# A minibinder against a Pseudomonas histidine phosphatase family protein

The surface covered by the binder was a largely hydrophobic stretch of strand, bordered by helices and loops rich in aromatic residues and proline. It belonged to a histidine phosphatase family protein from Pseudomonas, and the binder was a helical design of 94 residues.

Target sequence: MLIRHEERCDHSSNPCLGPDEGITIIGGQRAKETGIHLKAYFDFDDTDVFTSPMTRTVQTSDFMLGNASLLSDREAICGNDIVDKLLEHKNSGRNLIVMTHNTCMKDLIRSSGYRHSWSPEYGSLLFAKTTSKNKIQIVGTLNADDFPKYPSSI

Starting binder sequence: MSVREELRRALEQRDRDIEIMREIARELLSGKITSKTLKEAIERLKKIVNDPFFIETLDELEREIDEGPTSARLQFLKLLAAINFMIEQRRNQR

In silico complex, binder last:
């Protein structure tokens, strides 16, 4: 699963959590709320979590996911070879989450054979799976605000 | 039928298919999360999607539905995400 970092402070009039290259205070709260919803559907103990090293992705992953391994640079899981890079980080029987950028999410969609780009919103999720042919199949996309609440009675 | 009329009919069919996919998503959101309701939604989607990538995705979701105690919840989320993506891709067809 790929996730876009939350709202950039330097592109918003909303108050900053910290430095300008980071996220807004509201972005931090939305990341935390998304993390609460994700725990209704995922066991994070069986999940490997990575983040790009940018302040906005690190801050988002800290609020949403907690323990994230730092990627070497912004482009480490991005670009025309993103499928190969994802396969290198995927462990069999474990989930993989990457906190990343809209451009990297678009790169995955294009590299998976889709002609039309999706415009990832802040905090949006891209679900993908590995196939038996060492390829990535896109499962689907979800905006943070469309995330269904955890039903208390299930 | 002219080329313009054929284009108009295709856009009307696209819009009908999008509305059916939205209806399926609304029914999933309002109903019980069970293996039966998820499989029924998948079969309805297969009747209106012709893209082999989407058919493969739906087939894999159908196979995964019976795995583990939390499988139905995760498959529900994945199916909603799949419907959302199919709608988005369909809107961008020329």
């Amino acid at each position: 699963m790929l996730i876009r970092h939350e709202e950039r402070c330097d592109h918003s009039s909303n108050p900053c959590l910290g430095p300008d290259e980071g996220i807004t205070i509201i972005g931090g709260q939305r990341a935390k709320e998304t993390g609460i919803h994700l725990k209704a559907y995922f066991d994070f103990d069986d999940t490997d979590v990575f983040t790009s090293p940018m302040t906005r992705t690190v801050q988002t992953s800290d609020f949403m996911l907690g323990n994230a391994s730092l990627l070497s640079d912004r482009e480490a899981i991005c670009g025309n070879d993103i499928v190969d890079k994802l396969l290198e980080h995927k462990n069999s029987g474990r989930n993989l989450i990457v906190m990343t950028h809209n451009t990297c999410m678009k790169d995955l969609i294009r590299s998976s054979g889709y002609r039309h780009s999706w415009s990832p919103e802040y905090g949006s999720l891209l679900f993908a799976k590995t196939t038996s042919k060492n390829k990535i199949q896109i499962v689907g996309t979800l905006n943070a605000d469309d995330f269904p609440k955890y039903p208390s009675s299930i | 039928m002219s080329v313009r009329e054929e284009l108009r009919r295709a856009l009307e069919q696209r819009d009908r298919d999008i509305e059916i996919m939205r209806e399926i998503a609304r029914e999933l959101l309002s109903g019980k999360i069970t293996s039966k309701t998820l499989k029924e939604a998948i079969e309805r989607l297969k009747k209106i999607v012709n893209d082999p990538f989407f058919i493969e995705t739906l087939d894999e979701l159908e196979r995964e539905i019976d795995e583990g105690p939390t499988s139905a919840r995760l498959q529900f989320l994945k199916l909603l995400a799949a419907i959302n993506f199919m709608i988005e891709q369909r809107r961008n067809q020329r």

Binder helix 4 lay across this surface, with L77 against target Y41, F127, F147 and P148, A81 against the strands, and F85 reaching target I109 and Y114. Helix 3 ran alongside, its E60 and E64 forming salt bridges with target K129. All structures and binding outcomes described here were predicted by computation, and none was measured. Each mutant was made from the running best, initially the starting design.

1. With F to L at position 54, L to D at position 61, R to N at position 73 and A to T at position 81, the binder was predicted to rank far below the running best. No reliable complex emerged. Binder A81 had sat against target F127, G140 and T141, close enough for a backbone hydrogen bond to T141, so a branched threonine may not have fitted. Aspartate near target V139 could also have been costly, and the substitutions could not be separated.

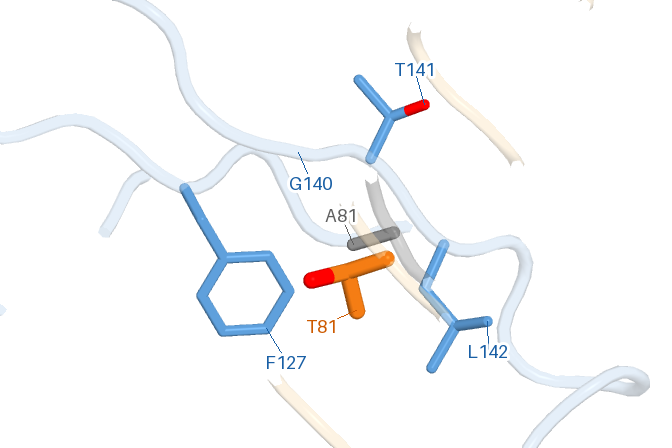
A to T at binder position 81 beside target F127, G140, T141 and L142, with the old side chain gray, the new one orange and target residues blue. Throughout, dashed lines are the polar contacts of just the one model drawn; only those that persist from model to model count as bonds in the text.

2. When the binder carried L to R at position 80, its predicted affinity held steady. Leucine had rested on target P148, whereas arginine only grazed target L142 and D146, forming no salt bridge. Binder Q89 meanwhile picked up target Y114. The leucine contact seemed dispensable, but the substitution was not kept.

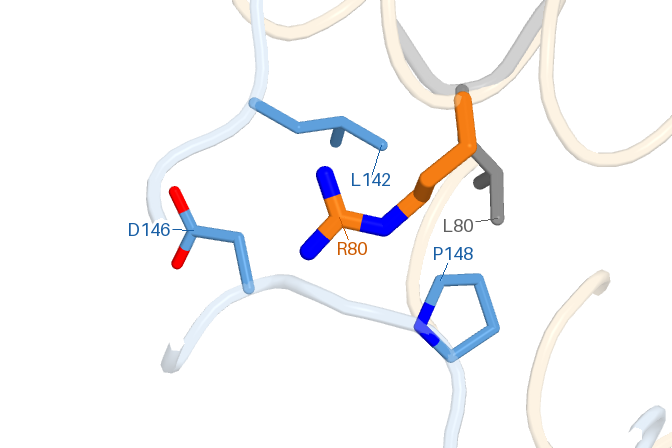
L to R at binder position 80, with target L142, D146 and P148.

3. Next came A to Q at position 81, which greatly worsened modelled binding. The mutant had no dependable placement on the target. Since this substitution stood alone, it suggested that the space against target F127, G140 and T141 was too shallow for a long polar side chain, which would push the hydrogen-bonded backbones apart.

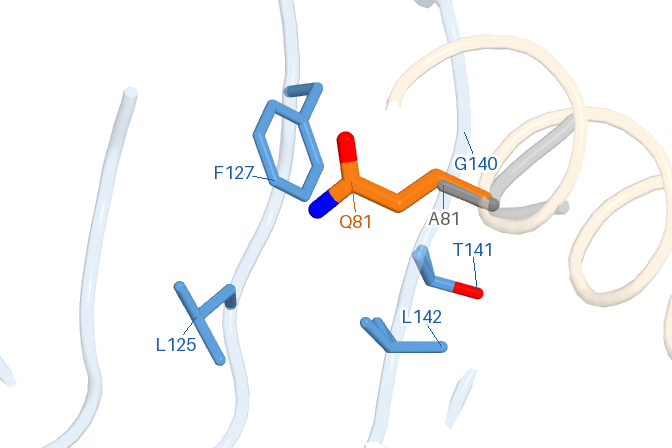
A to Q at binder position 81, laid onto the earlier design's pose, with target L125, F127, G140, T141 and L142.

4. For F to R at position 76, the predicted effect on binding was neutral. The ring's contact with target P148 disappeared and arginine found no lasting partner, while binder F53 gained target G113 and binder Q93 gained target H116. Position 76 probably lay at the rim, where a charge could remain in water. The starting design remained the running best.

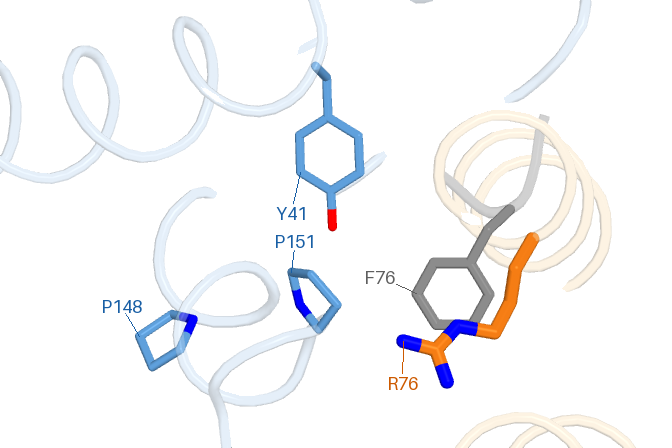
F to R at binder position 76, with target Y41, P148 and P151.

5. A mutant combining I to K at position 33, E to R at position 56, A to G at position 81 and F to D at position 85 was compared with the running best, and the computed outcome was strongly negative. No convincing bound arrangement was found. Binder F85 had nestled among target I109, Y114, I138, G140 and T141, a poor environment for a carboxylate. Glycine could not have crowded position 81, but may have cost packing and helix stability. Binder I33 and E56 had touched target I154 and Q137 respectively, so the cause stayed uncertain.

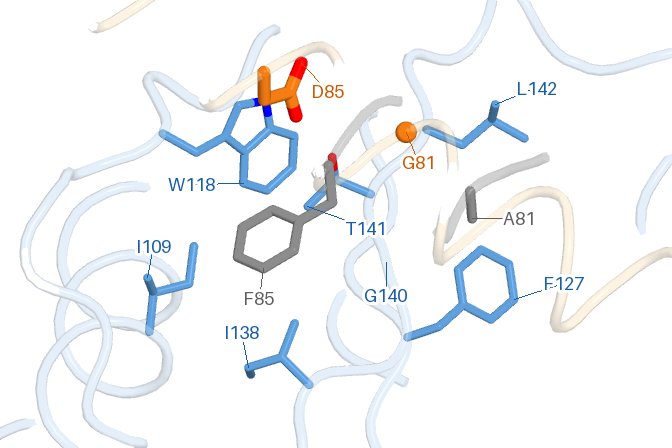
A to G at binder position 81 and F to D at position 85, laid onto the earlier design's pose, with target I109, W118, F127, I138, G140 and T141.

6. For the binder carrying N to Q at position 92, the predicted association was on par with the running best. The longer amide still lay against target H116, but the hydrogen bond to that residue gave way to one with the backbone of target S117. This looked like an even trade, and it was not carried forward.

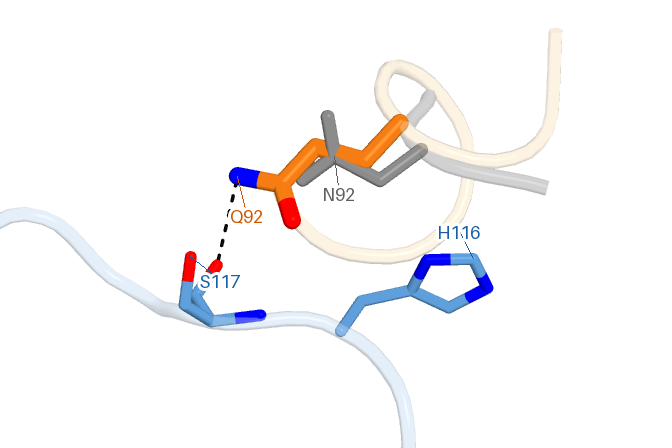
N to Q at binder position 92, with target H116 and S117.

7. With R to E at position 73, the binder was expected to rank alongside the running best, which stayed in place. Glutamate retained target Y41 and Y150 but lost I154, and a few contacts appeared elsewhere, including binder E88 with target W118. Tolerance of a reversed charge suggested that the tyrosines mainly engaged the side chain's nonpolar stem.

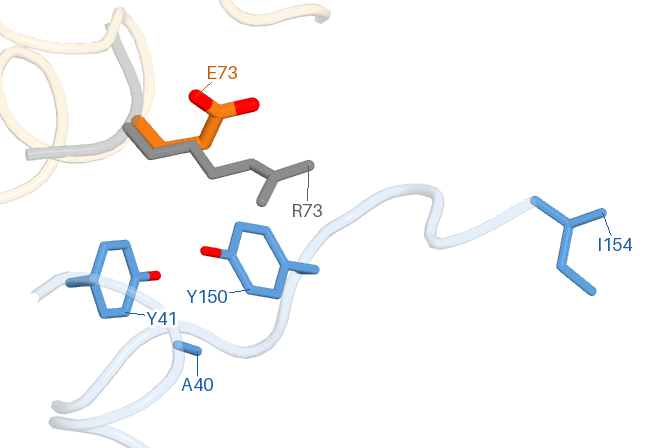
R to E at binder position 73, with target A40, Y41, Y150 and I154.

8. When the binder carried F to L at position 53, its predicted affinity rose. Phenylalanine had contacted target Y114, and leucine reached both Y114 and G113, perhaps because it fitted that loop more closely than a rigid ring. Binder L77 also gained target L142 and binder Q93 gained target H116, although binder T57 lost its hydrogen bond to target Q137. This mutant became the running best.

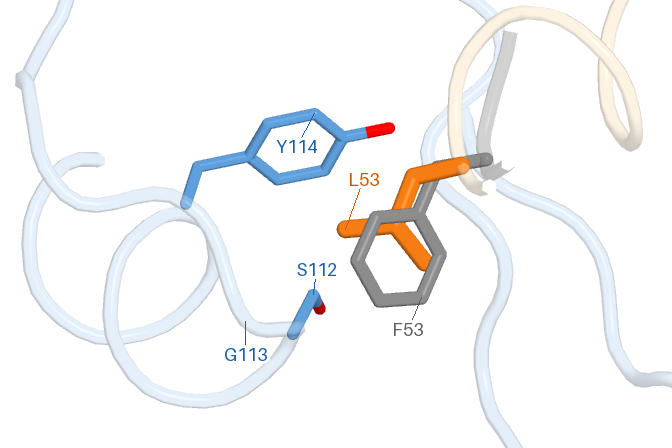
F to L at binder position 53, with target S112, G113 and Y114.

9. Then came I to T at position 33, which left modelled binding essentially alone. From its binder loop, isoleucine had touched the target's terminal I154, while the smaller, polar threonine made no persistent contact. That peripheral packing apparently mattered little, and I33 was retained.

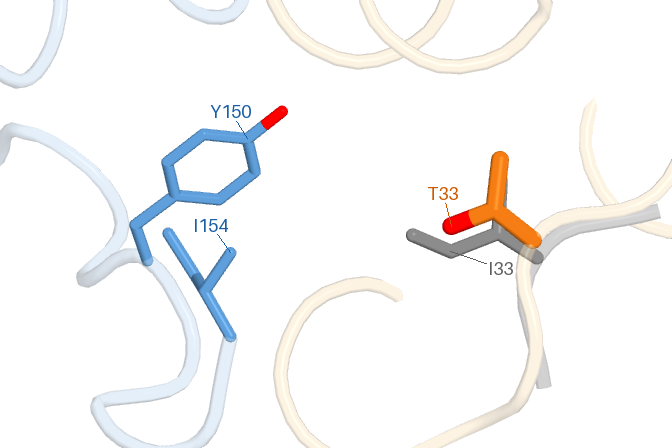
I to T at binder position 33, with target Y150 and I154.

10. For R to V at position 73, the computed effect on binding was negligible. In the running best, arginine lay against target Y41, S152 and I154, of which valine kept only Y41. Changes elsewhere may have balanced out: binder L80 and F85 gained target P148 and W118 respectively, while binder L77 and N92 lost packing against target F127 and H116. The mutant was set aside.

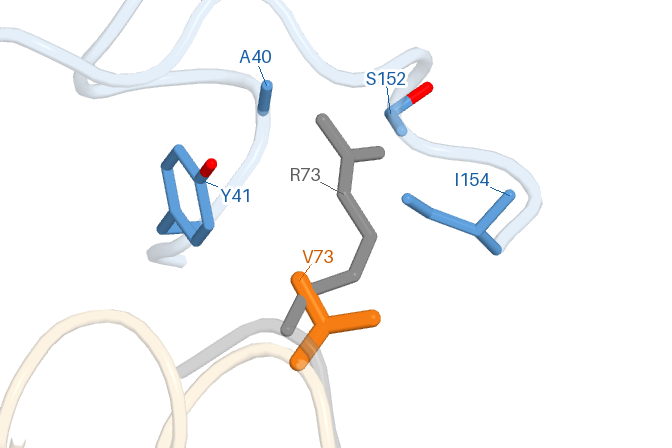
R to V at binder position 73, with target A40, Y41, S152 and I154.

11. Comparing F to K at position 76 with the running best gave a flat result for predicted binding. Like arginine before it, lysine gave up target P148 without settling on another residue, strengthening the inference that the ring was optional. The running best was unchanged.

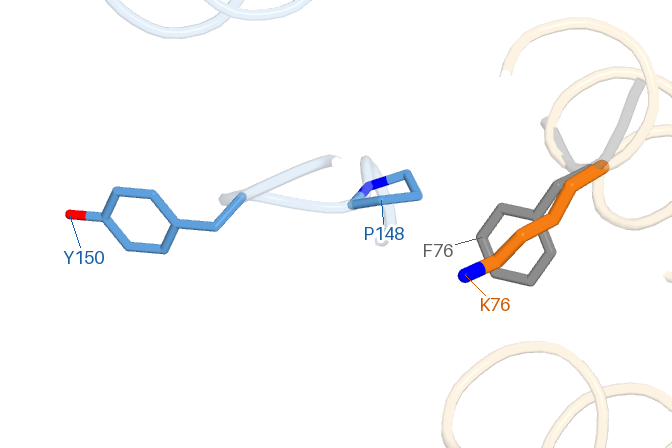
F to K at binder position 76, with target P148 and Y150.

12. For the binder carrying N to E at position 92, the modelled association roughly matched the running best. Glutamate preserved both the packing and the hydrogen bond with target H116. That bond used the binder's backbone, which may explain the indifference to the side chain. The substitution was not adopted.

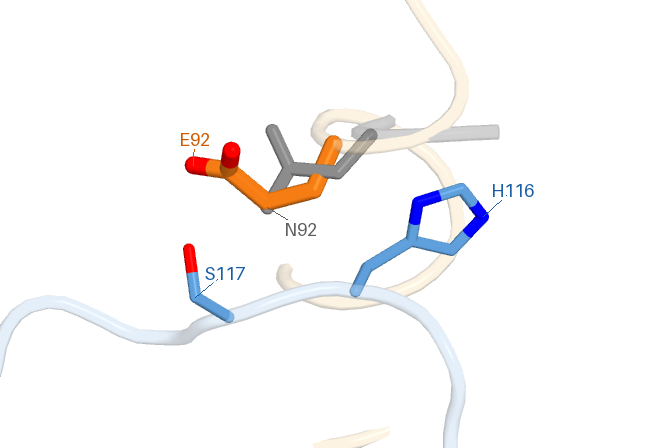
N to E at binder position 92, with target H116 and S117.

13. With L to F at position 53, L to G at position 77, E to P at position 88 and R to S at position 94, the binder ranked far below the running best in the prediction. Binder L77 had filled the space among target Y41, F127, L142 and F147, whereas glycine merely brushed target F42. Proline may have distorted helix 4, consistent with binder Q89 and N92 losing their hydrogen bonds to target H116. Position 53 also gave up target G113, and position 94 its faint contact with target H116. An emptied pocket and a weakened helix were plausible causes, though neither was isolated.

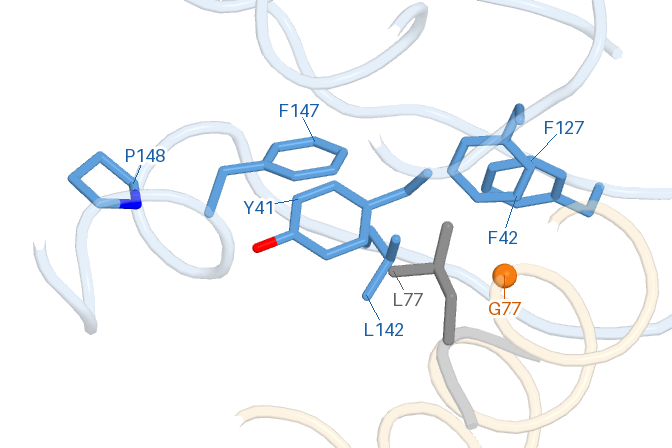
L to G at binder position 77, with target Y41, F42, F127, L142, F147 and P148.

14. When the binder carried F to H at position 54, T to V at position 57, R to V at position 73 and Q to M at position 89, its predicted affinity increased. Histidine kept the contact with target Y114. Binder V57 gave up a hydrogen bond to the backbone of target I138 and lay against target Q137 and V139. Binder M89 likewise lost a bond to the backbone of target H116, but added target W118 to its packing against Y114 and H116. Binder V73 now met target Y41, Y150, P151 and I154. Nonpolar packing may have outweighed the lost bonds, but no single substitution could be credited, and V73 alone had been neutral. All four entered the new running best.

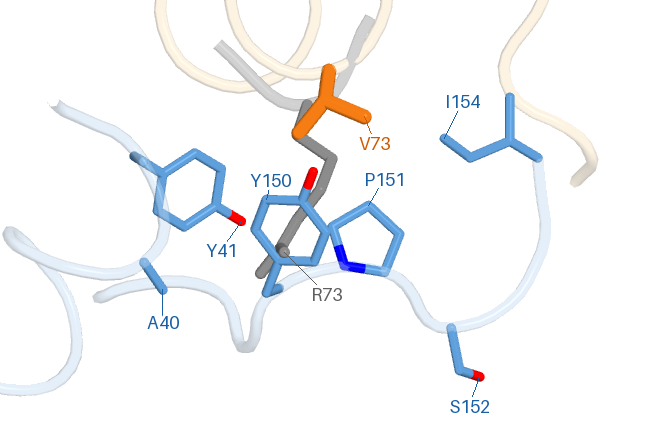
R to V at binder position 73, with target Y41, Y150, P151, S152 and I154.

15. Next came V to R at position 57, E to Y at position 60, K to Y at position 78 and Q to Y at position 93, which together sharply worsened predicted binding. The complex was too uncertain to interpret. Binder V57 and K78 had both leaned on target V139, where bulkier residues may have clashed, and tyrosine could not replace the salt bridge from binder E60 to target K129. None was kept.

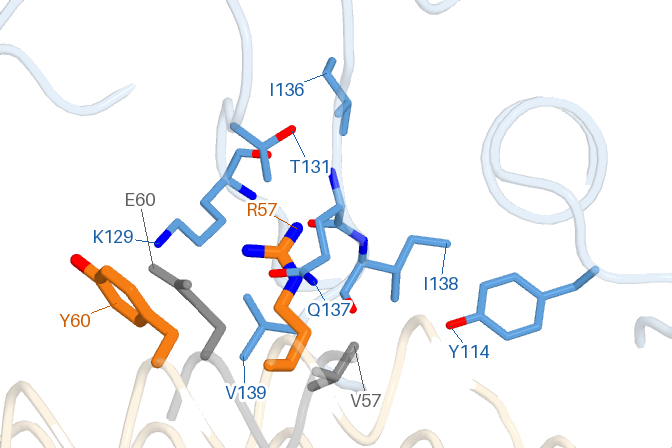
V to R at binder position 57 and E to Y at position 60, laid onto the earlier design's pose, with target Y114, K129, Q137, I138 and V139.

16. For L to F at position 29, E to A at position 56, K to V at position 78 and Q to T at position 93, the computed effect on binding was strongly unfavorable. No well-defined complex formed. Binder L29 and E56 had only skimmed target P148 and Q137, while binder K78 and Q93 had rested on target V139 and H116. These modest contacts did not readily explain so large a loss, and the mutant was dropped.

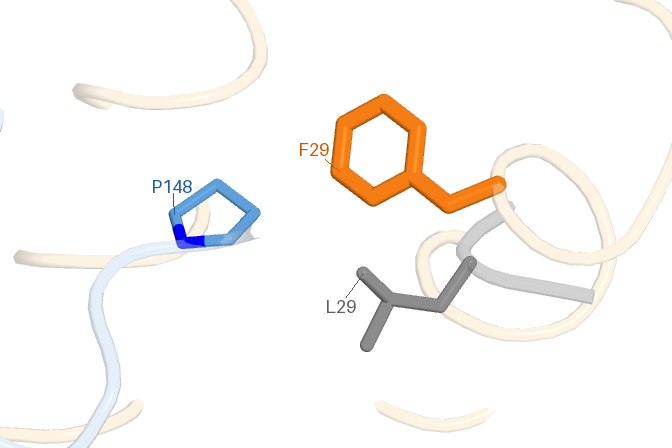
L to F at binder position 29, laid onto the earlier design's pose, with target P148.

The best design overall was mutant 14, carrying L53, H54, V57, V73 and M89. It was predicted to bind far better than the starting design, with a confidently modelled interface.

Final binder sequence: MSVREELRRALEQRDRDIEIMREIARELLSGKITSKTLKEAIERLKKIVNDPLHIEVLDELEREIDEGPTSAVLQFLKLLAAINFMIEMRRNQR

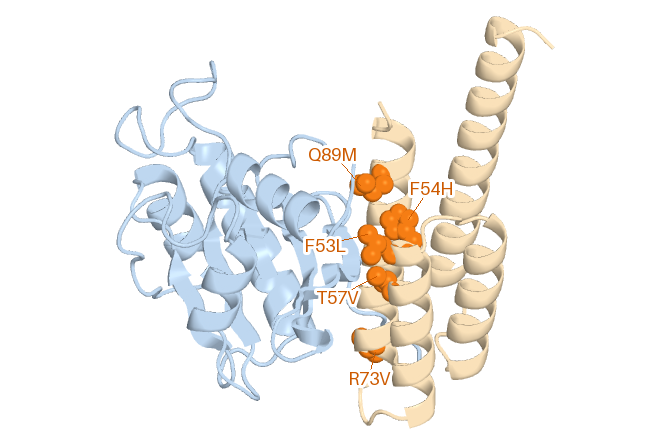
The whole final complex, with the target pale blue, the binder pale orange and side chains that differ from the start as orange spheres.

The predictions favored a binder that laid an intact helix closely across the target's strands, with alanine at position 81 flanked by large hydrophobic residues, L77 and F85. Only position 81 was tested alone, so the case for its neighbors rested on contacts and combined mutants. Around this core they favored leucine at 53 and, as a group, H54, V57, V73 and M89, while binder E60 and E64 kept their salt bridges to target K129. Binder positions 33, 73, 76, 80 and 92 tolerated polar or charged replacements without gain. The clearest thing to avoid was a long side chain at 81. More tentatively, the predictions disfavored glycine or proline in helix 4, charge at 85, bulk at 57 and 60, and replacement of K78 and Q93.